Client: The target is the mRNA-degrading endonuclease toxin of a Streptosporangiaceae MazEF toxin-antitoxin module: MSPGDVWIVKHPVYGSEQVVLLSGALYNRQARVVFAAPVRTLVDSQGYSVPLSRGGYAAIDSMRMLAREDLIEQAGRLEEMDVTQIKIVLSVIFDLDID

The starting nanobody, numbered sequentially, is: QVQLVESGGGPVEAGGSLRLSCAASGRISKNIVLAWFRQAPGKEREFLSVLYHRNGINSIADSVKGRFTMSRDPAKITVYLQMNGLKPEDTAVYYCAAKDLSGLPGVYSEEDYDDWGQGTQVTVSS

Here is the predicted structure of the unmutated complex.
Amino acid sequence: MSPGDVWIVKHPVYGSEQVVLLSGALYNRQARVVFAAPVRTLVDSQGYSVPLSRGGYAAIDSMRMLAREDLIEQAGRLEEMDVTQIKIVLSVIFDLDID
Amino acid sequence: QVQLVESGGGPVEAGGSLRLSCAASGRISKNIVLAWFRQAPGKEREFLSVLYHRNGINSIADSVKGRFTMSRDPAKITVYLQMNGLKPEDTAVYYCAAKDLSGLPGVYSEEDYDDWGQGTQVTVSS
Repeated sequence: MSPGDVWIVKHPVYGSEQVVLLSGALYNRQARVVFAAPVRTLVDSQGYSVPLSRGGYAAIDSMRMLAREDLIEQAGRLEEMDVTQIKIVLSVIFDLDID
Repeated sequence: QVQLVESGGGPVEAGGSLRLSCAASGRISKNIVLAWFRQAPGKEREFLSVLYHRNGINSIADSVKGRFTMSRDPAKITVYLQMNGLKPEDTAVYYCAAKDLSGLPGVYSEEDYDDWGQGTQVTVSS
């Protein structure tokens, strides 16, 4: 499980949803929860959403923790350009290079 | 509000190399994103590369991956495009573009960028 992997996961309202994993592979291997952003068909113009080459948007600022048992099946993986844009957005959201 | 000045273009023989520079000045955001585009005669602007200046995370278009690389000077707001193995098909005007990522996060389209340089001509002869 790596950042950029796309999964079908359990959702309390919709039954299931598509997400993209954000957390790193080493973290995911040992953690009880993973961090993921929902994949959506409509963009929130006020949010931090990344348009995906495969279609839809990754809503990065709607990321959430998911228990490992909520991951149903892997539905693919993002192109590397999409993963790079996600990393840029994460860097902005978390202020990762302190100045 | 951001001024961008490209340099380093010119004529080059096929197989040769060039390094383009883009210096940014003016009202610079800490979250500035810089990109290279090019436009060949009669064609639309083509995305080449993008770099988030604060930490150097970057991406390069598949069409030039392995030949072109983007980098930055961490001490100042300057980015570079190193172009190796140049082909006549690389003949174009090369543009630097900038945006502040505090708002809209798209970085791969011409429409995502607010500020543009004048461009620098690269001409690759066979």

Consultant: All structures and effects here come from computed predictions, not measurements.

Client: The first trial changes the binder's N to W at position 31 and Y to Q at position 108. What happens?

Consultant: N31 rests on target V92, while Y108 lies against target M81 and Q85 and hydrogen-bonds to the M81 backbone. Predicted affinity is about unchanged, so the starting design remains the baseline. W31 only grazes target D95 and Q108 retains just M81 packing, but a new salt bridge from binder K65 to target E80 may compensate.

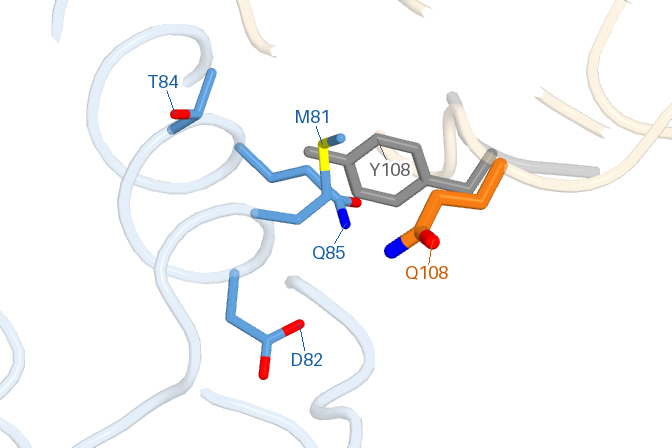
Y to Q at position 108 is shown near target M81 and Q85, with the old side chain gray, the new orange and target residues blue. The close-ups each come from a single predicted structure, whose polar contacts are dashed; the text goes by what most predictions agree on, which may be fewer bonds.

Client: What about S to F at position 59, S to R at position 102 and Y to K at position 108?

Consultant: On the target, S59 touches T84, S102 makes a backbone hydrogen bond with Y48, and Y108 meets M81 and Q85. The trio is predicted to weaken binding. No reliable pose emerges to explain why.

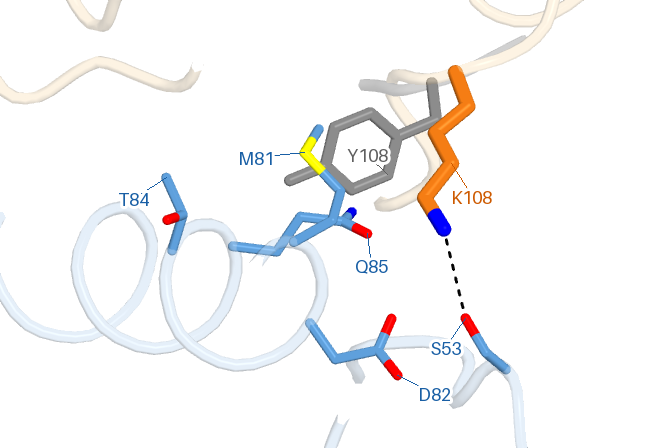
Y to K at position 108 appears beside target M81 and Q85.

Client: And S to L at position 102 with Y to F at position 108?

Consultant: The originals again engage target Y48, M81 and Q85. Predicted affinity falls. Both replacements remove a hydroxyl, but the binder's placement is too uncertain to blame that.

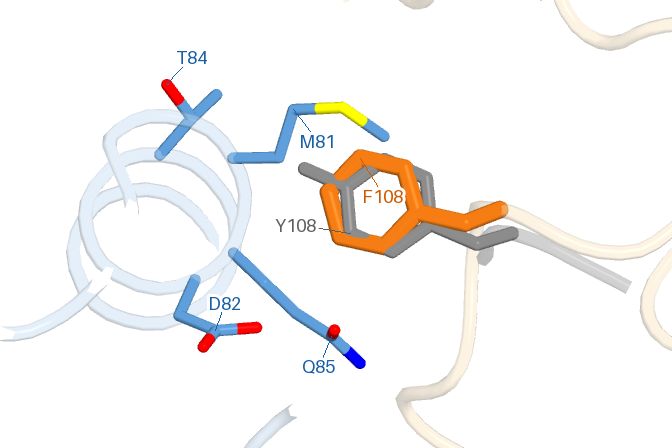
Target M81 and Q85 accompany Y to F at position 108.

Client: How do N to R at position 55 and L to F at position 101 fare?

Consultant: N55 hydrogen-bonds to target S91 and touches D97; L101 sits against target I88 and V92. The pair is expected to hurt. Larger side chains might crowd the interface, though no dependable structure shows this.

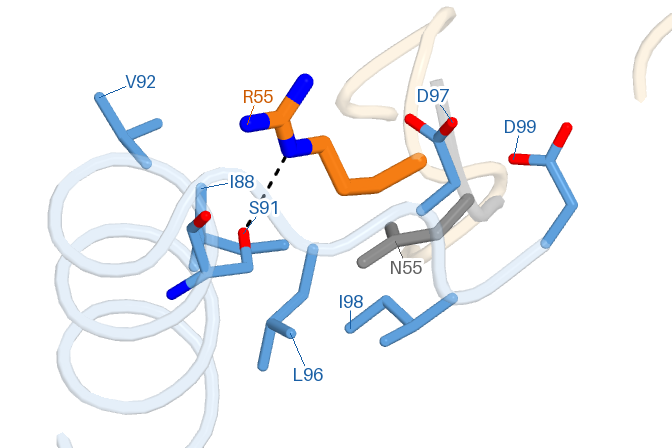
N to R at position 55 is drawn with target S91 and D97.

Client: What does K to E at position 30 do alone?

Consultant: K30 has no stable target contact. The replacement is expected to reduce affinity. The pose is unresolved, but reversing the charge plausibly brings repulsion from the target's acidic tail: D95, D97 and D99.

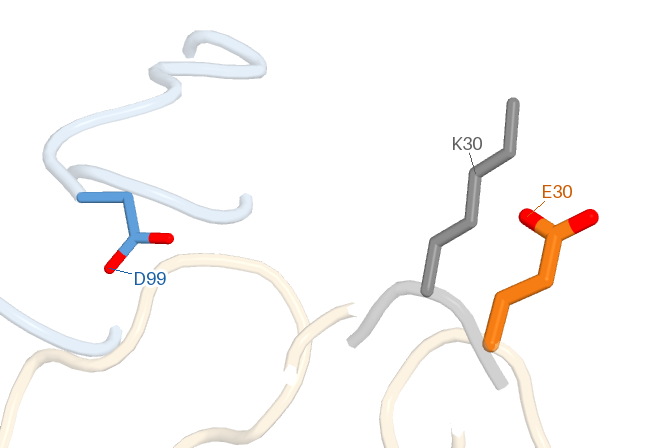
K to E at position 30 appears with target D99.

Client: What about S to Y at position 59 and Y to H at position 108?

Consultant: S59 meets target T84, and Y108 target M81 and Q85. Predicted affinity holds roughly level, and neither is kept. Y59 adds target E80 and M81, while H108 keeps only M81 packing, so the effects may cancel.

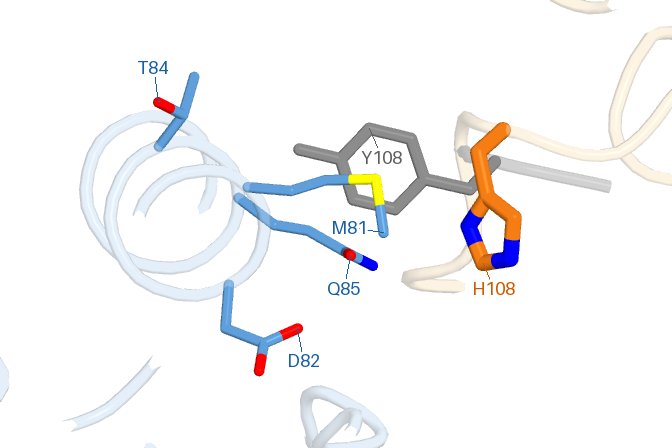
Y to H at position 108 is shown beside target M81 and T84.

Client: And N to M at position 31, I to Y at position 57 and G to L at position 103?

Consultant: On the target, N31 contacts V92, I57 contacts K87 and I88, and G103 brushes Y48. This is a predicted loss. Added bulk is a possible cause, but there is no trustworthy pose to inspect.

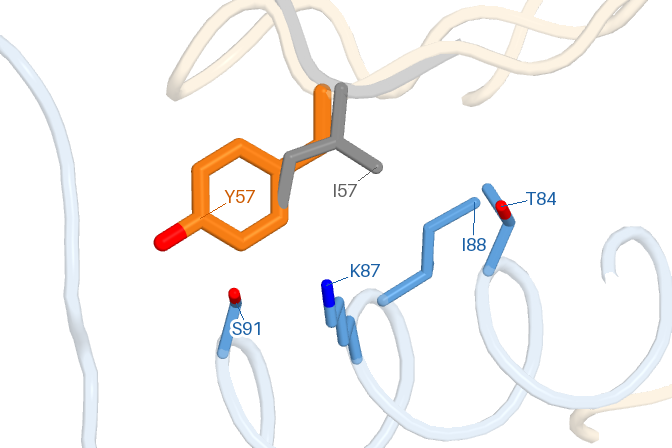
I to Y at position 57 appears near target K87 and I88.

Client: What follows from Y to L at position 52?

Consultant: Y52 lies across I88, S91 and V92 on the target's helix. The replacement is predicted to strengthen binding and enters the baseline. L52 touches only I88, while binder L101 gains target V89. A smaller hydrophobic side chain may let its neighbors settle against the helix.

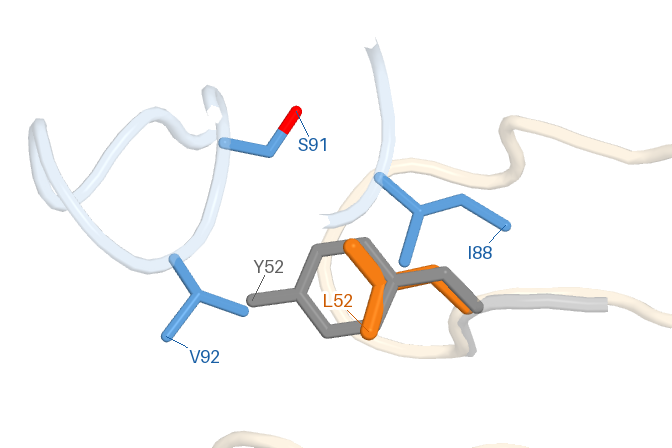
Y to L at position 52 is drawn with target I88, S91 and V92.

Client: Then L to S at position 52?

Consultant: L52 leans on target I88. Predicted affinity drops, so leucine stays. Serine still reaches I88, and binder K30 and R54 even gain contacts, but a small polar group probably covers that hydrophobic residue less well.

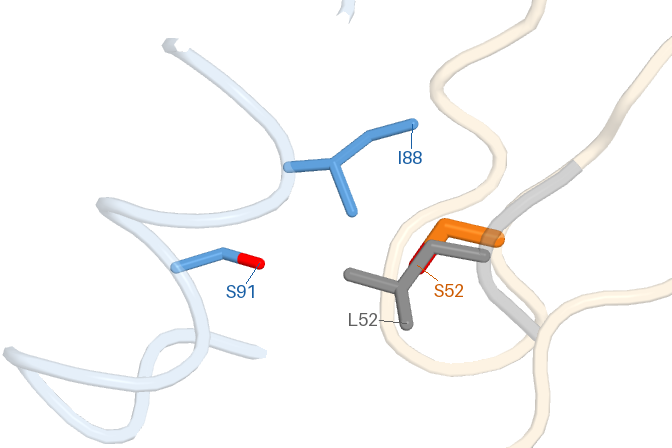
L to S at position 52 appears beside target I88 and S91.

Client: How about L to I at position 52 with S to A at position 102?

Consultant: L52 contacts target I88, and S102 now just skims target Y48. The predicted loss is large, with no settled pose. Isoleucine's branching near the backbone may fit poorly, although the alanine could also contribute.

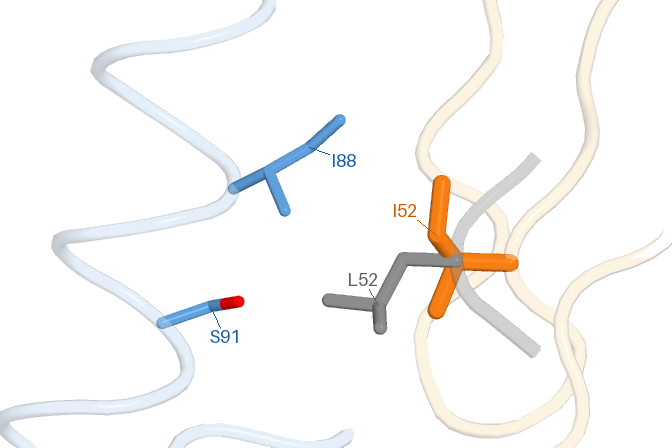
Target I88 and S91 accompany L to I at position 52.

Client: What of N to H at position 31 and P to E at position 105?

Consultant: N31 touches target V92; P105 rests on target S49 and V89, with a backbone hydrogen bond to Q85. Together they are expected to reduce affinity. H31 keeps V92, but E105 hardly reaches Q85, and binder L101 loses V89. A charge may suit this partly hydrophobic spot poorly.

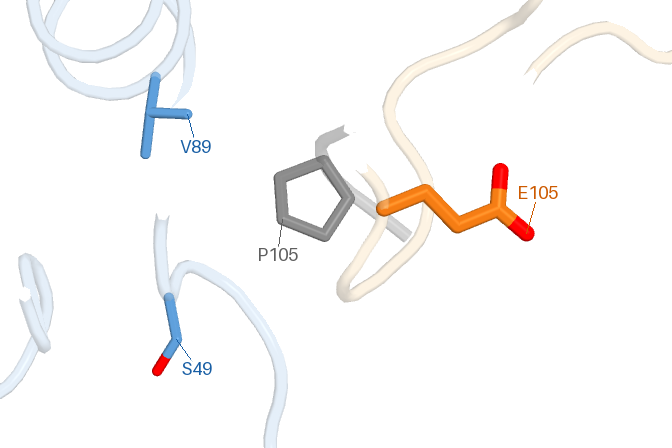
P to E at position 105 is shown with target S49 and V89.

Client: And N to H at position 31 by itself?

Consultant: N31 sits against target V92. This too is predicted to weaken binding, for reasons the uncertain pose leaves open. The previous loss therefore cannot be pinned on glutamate alone.

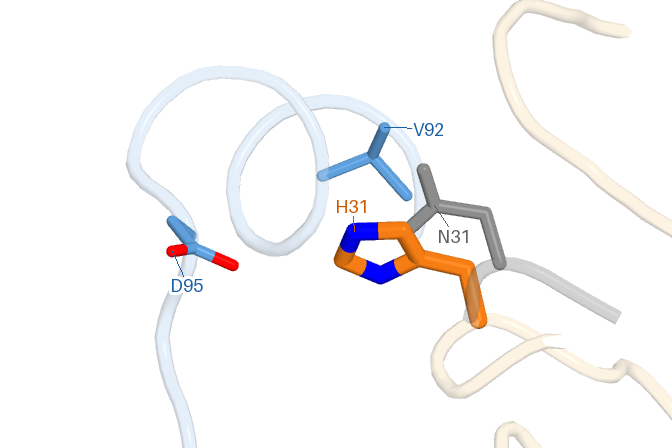
N to H at position 31 appears near target V92 and D95.

Client: What about L to Y at position 101, S to V at position 102 and G to N at position 106?

Consultant: L101 covers target I88, V89 and V92, while S102 and G106 graze target Y48 and Q85, respectively. Predicted affinity rises, and all three join the baseline. Y101 keeps the same partners, V102 has no lasting contact, and N106 still grazes Q85. Binder L104 gains target V43 as binder I57 loses I88. The binder's CDR3 loop may sit better, but no single replacement can be credited.

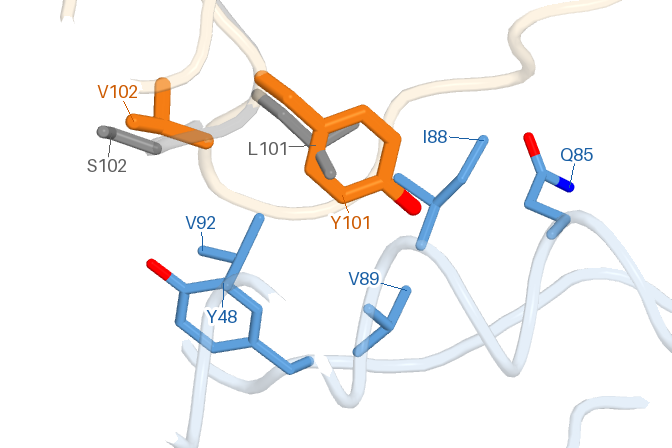
L to Y at position 101 and S to V at position 102 are drawn with target Y48, I88, V89 and V92.

Client: How do N to D at position 55, S to V at position 59 and Y to M at position 108 fare?

Consultant: On the target, N55 bonds to S91 and touches D97 and I98, S59 meets T84, and Y108 meets M81 and Q85. Predicted affinity falls sharply. No pose is reliable, though aspartate beside D97 suggests charge repulsion.

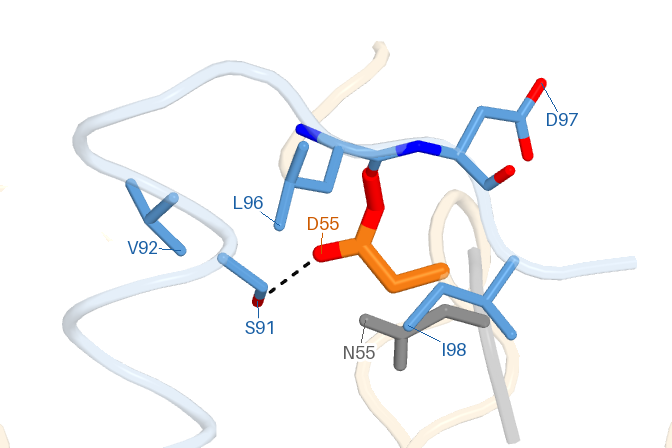
N to D at position 55 appears beside target S91 and D97.

Client: And G to Y at position 56, L to I at position 104 and Y to W at position 108?

Consultant: G56 has no regular partner, L104 contacts target V43, S45 and S49, and Y108 holds target M81 and Q85. The set is expected to hurt. Y56 reaches target I98, but I104 keeps only V43 and W108 lacks the hydrogen bond to M81. Those losses may outweigh the added packing.

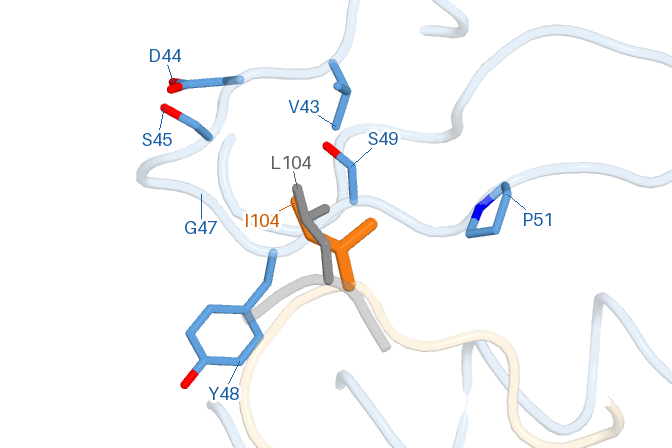
L to I at position 104 is shown with target V43, S45 and S49.

Client: What does N to F at position 55 do?

Consultant: N55 hydrogen-bonds to target S91, next to D97 and I98. The replacement is predicted to weaken binding greatly, leaving the pose uncertain. Phenylalanine's side chain cannot make that bond. With the arginine and aspartate trials, this suggests a need for something compact, polar and neutral.

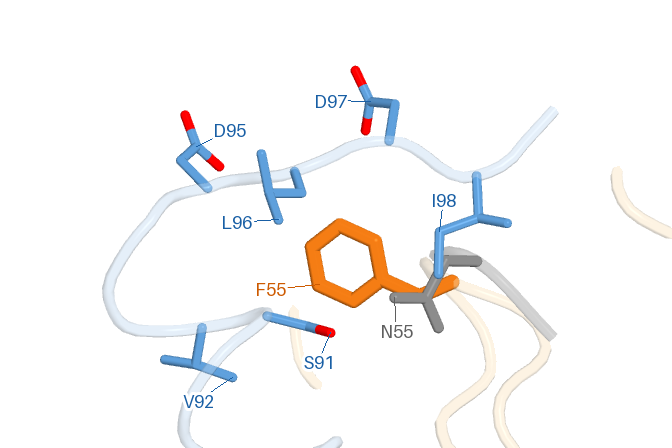
Target S91, D97 and I98 accompany N to F at position 55.

Client: What about L to F at position 104 with P to S at position 105?

Consultant: L104 lies on target V43, S45 and S49, while P105 now only brushes target P51 and Q85. The predicted gain is large, and both enter the baseline. F104 adds target P51 and Y57, plus backbone-to-backbone hydrogen bonds with S45 and G47. S105 makes a backbone hydrogen bond with Q85, and binder Y101 and G103 gain bonds to target Q85 and Y48, respectively. The ring probably covers the target's loop and strand surface more fully, while losing proline may free the backbone to align.

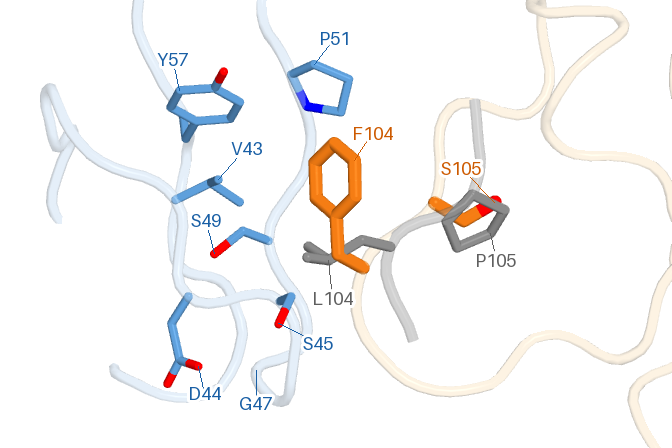
L to F at position 104 and P to S at position 105 appear with target V43, S45, P51 and Y57.

Client: And K to R at position 30, L to R at position 52 and Y to N at position 108?

Consultant: On the target, K30 now forms a salt bridge with D95, L52 touches I88 and V92, and Y108 bonds to M81. This is expected to reduce affinity substantially. R30 keeps the bridge, but N108 scarcely meets M81. R52 bonds to target S91 and the L96 backbone, while binder R54 loses its bonds to the D95 and L96 backbones, suggesting that one arginine displaces the other.

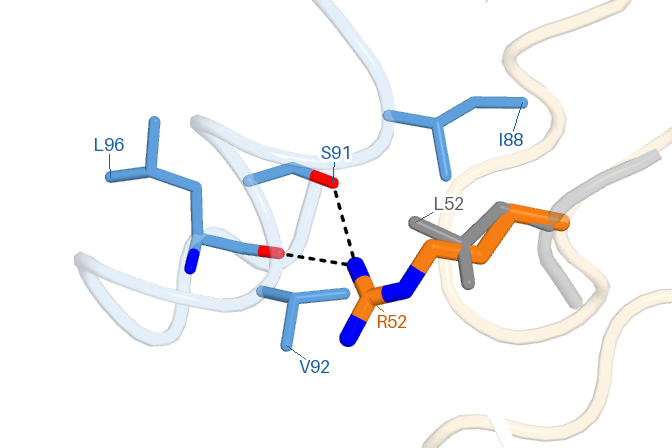
L to R at position 52 is drawn with target I88, S91 and L96.

Client: What of L to R at position 52, F to L at position 104 and N to G at position 106?

Consultant: On the target, L52 meets I88 and V92, F104 spans the patch around V43 and P51, and N106 touches P51. Predicted affinity falls steeply. R52 again bonds to S91 and L96 as binder R54 loses its backbone partners. L104 keeps only S45 packing, and G106 makes glancing contacts. Disruption at both sites probably contributes.

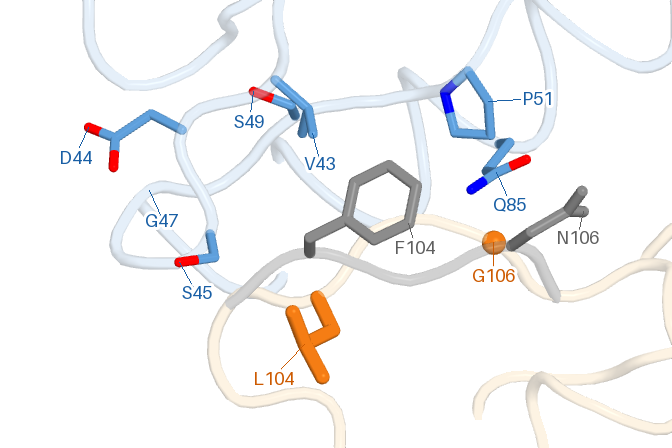
F to L at position 104 and N to G at position 106 appear with target V43, S45 and P51.

Client: Which design comes out best overall?

Consultant: The one carrying L52, Y101, V102, F104, S105 and N106, predicted to bind far more strongly than the start, with a confidently modelled interface: QVQLVESGGGPVEAGGSLRLSCAASGRISKNIVLAWFRQAPGKEREFLSVLLHRNGINSIADSVKGRFTMSRDPAKITVYLQMNGLKPEDTAVYYCAAKDYVGFSNVYSEEDYDDWGQGTQVTVSS

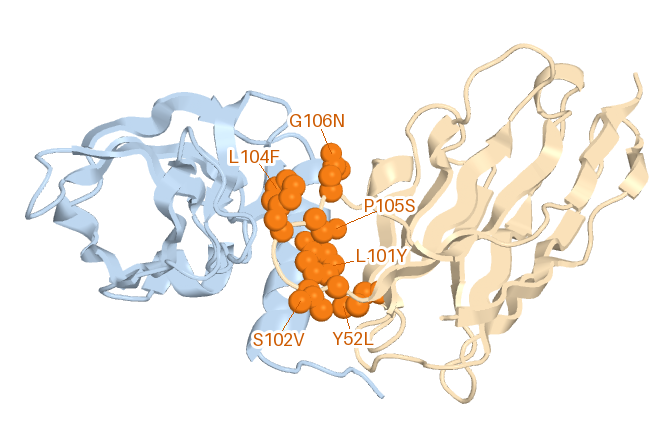
The final complex shows the target in pale blue and the binder in pale orange, with changed side chains as orange spheres.

Client: What does this target want from a binder?

Consultant: The predictions favor hydrophobic cover for the target helix around I88, V89 and V92, from leucine at binder position 52, isoleucine at 57 and tyrosine at 101. They favor an aromatic ring at 104, paired with serine at 105, over target V43, P51 and Y57, and tyrosine at 108 bonding to the target's M81 backbone. Near the target's acidic tail, they favor positive side chains at binder positions 30, 54 and 72, with neutral asparagine at 55 bonding to target S91.

They argue against acidic residues facing that tail and against bulk at 55. At 52, serine is disfavored, as are isoleucine and arginine in the combinations tried. Extra contacts are not expected to help when they cost existing hydrogen bonds.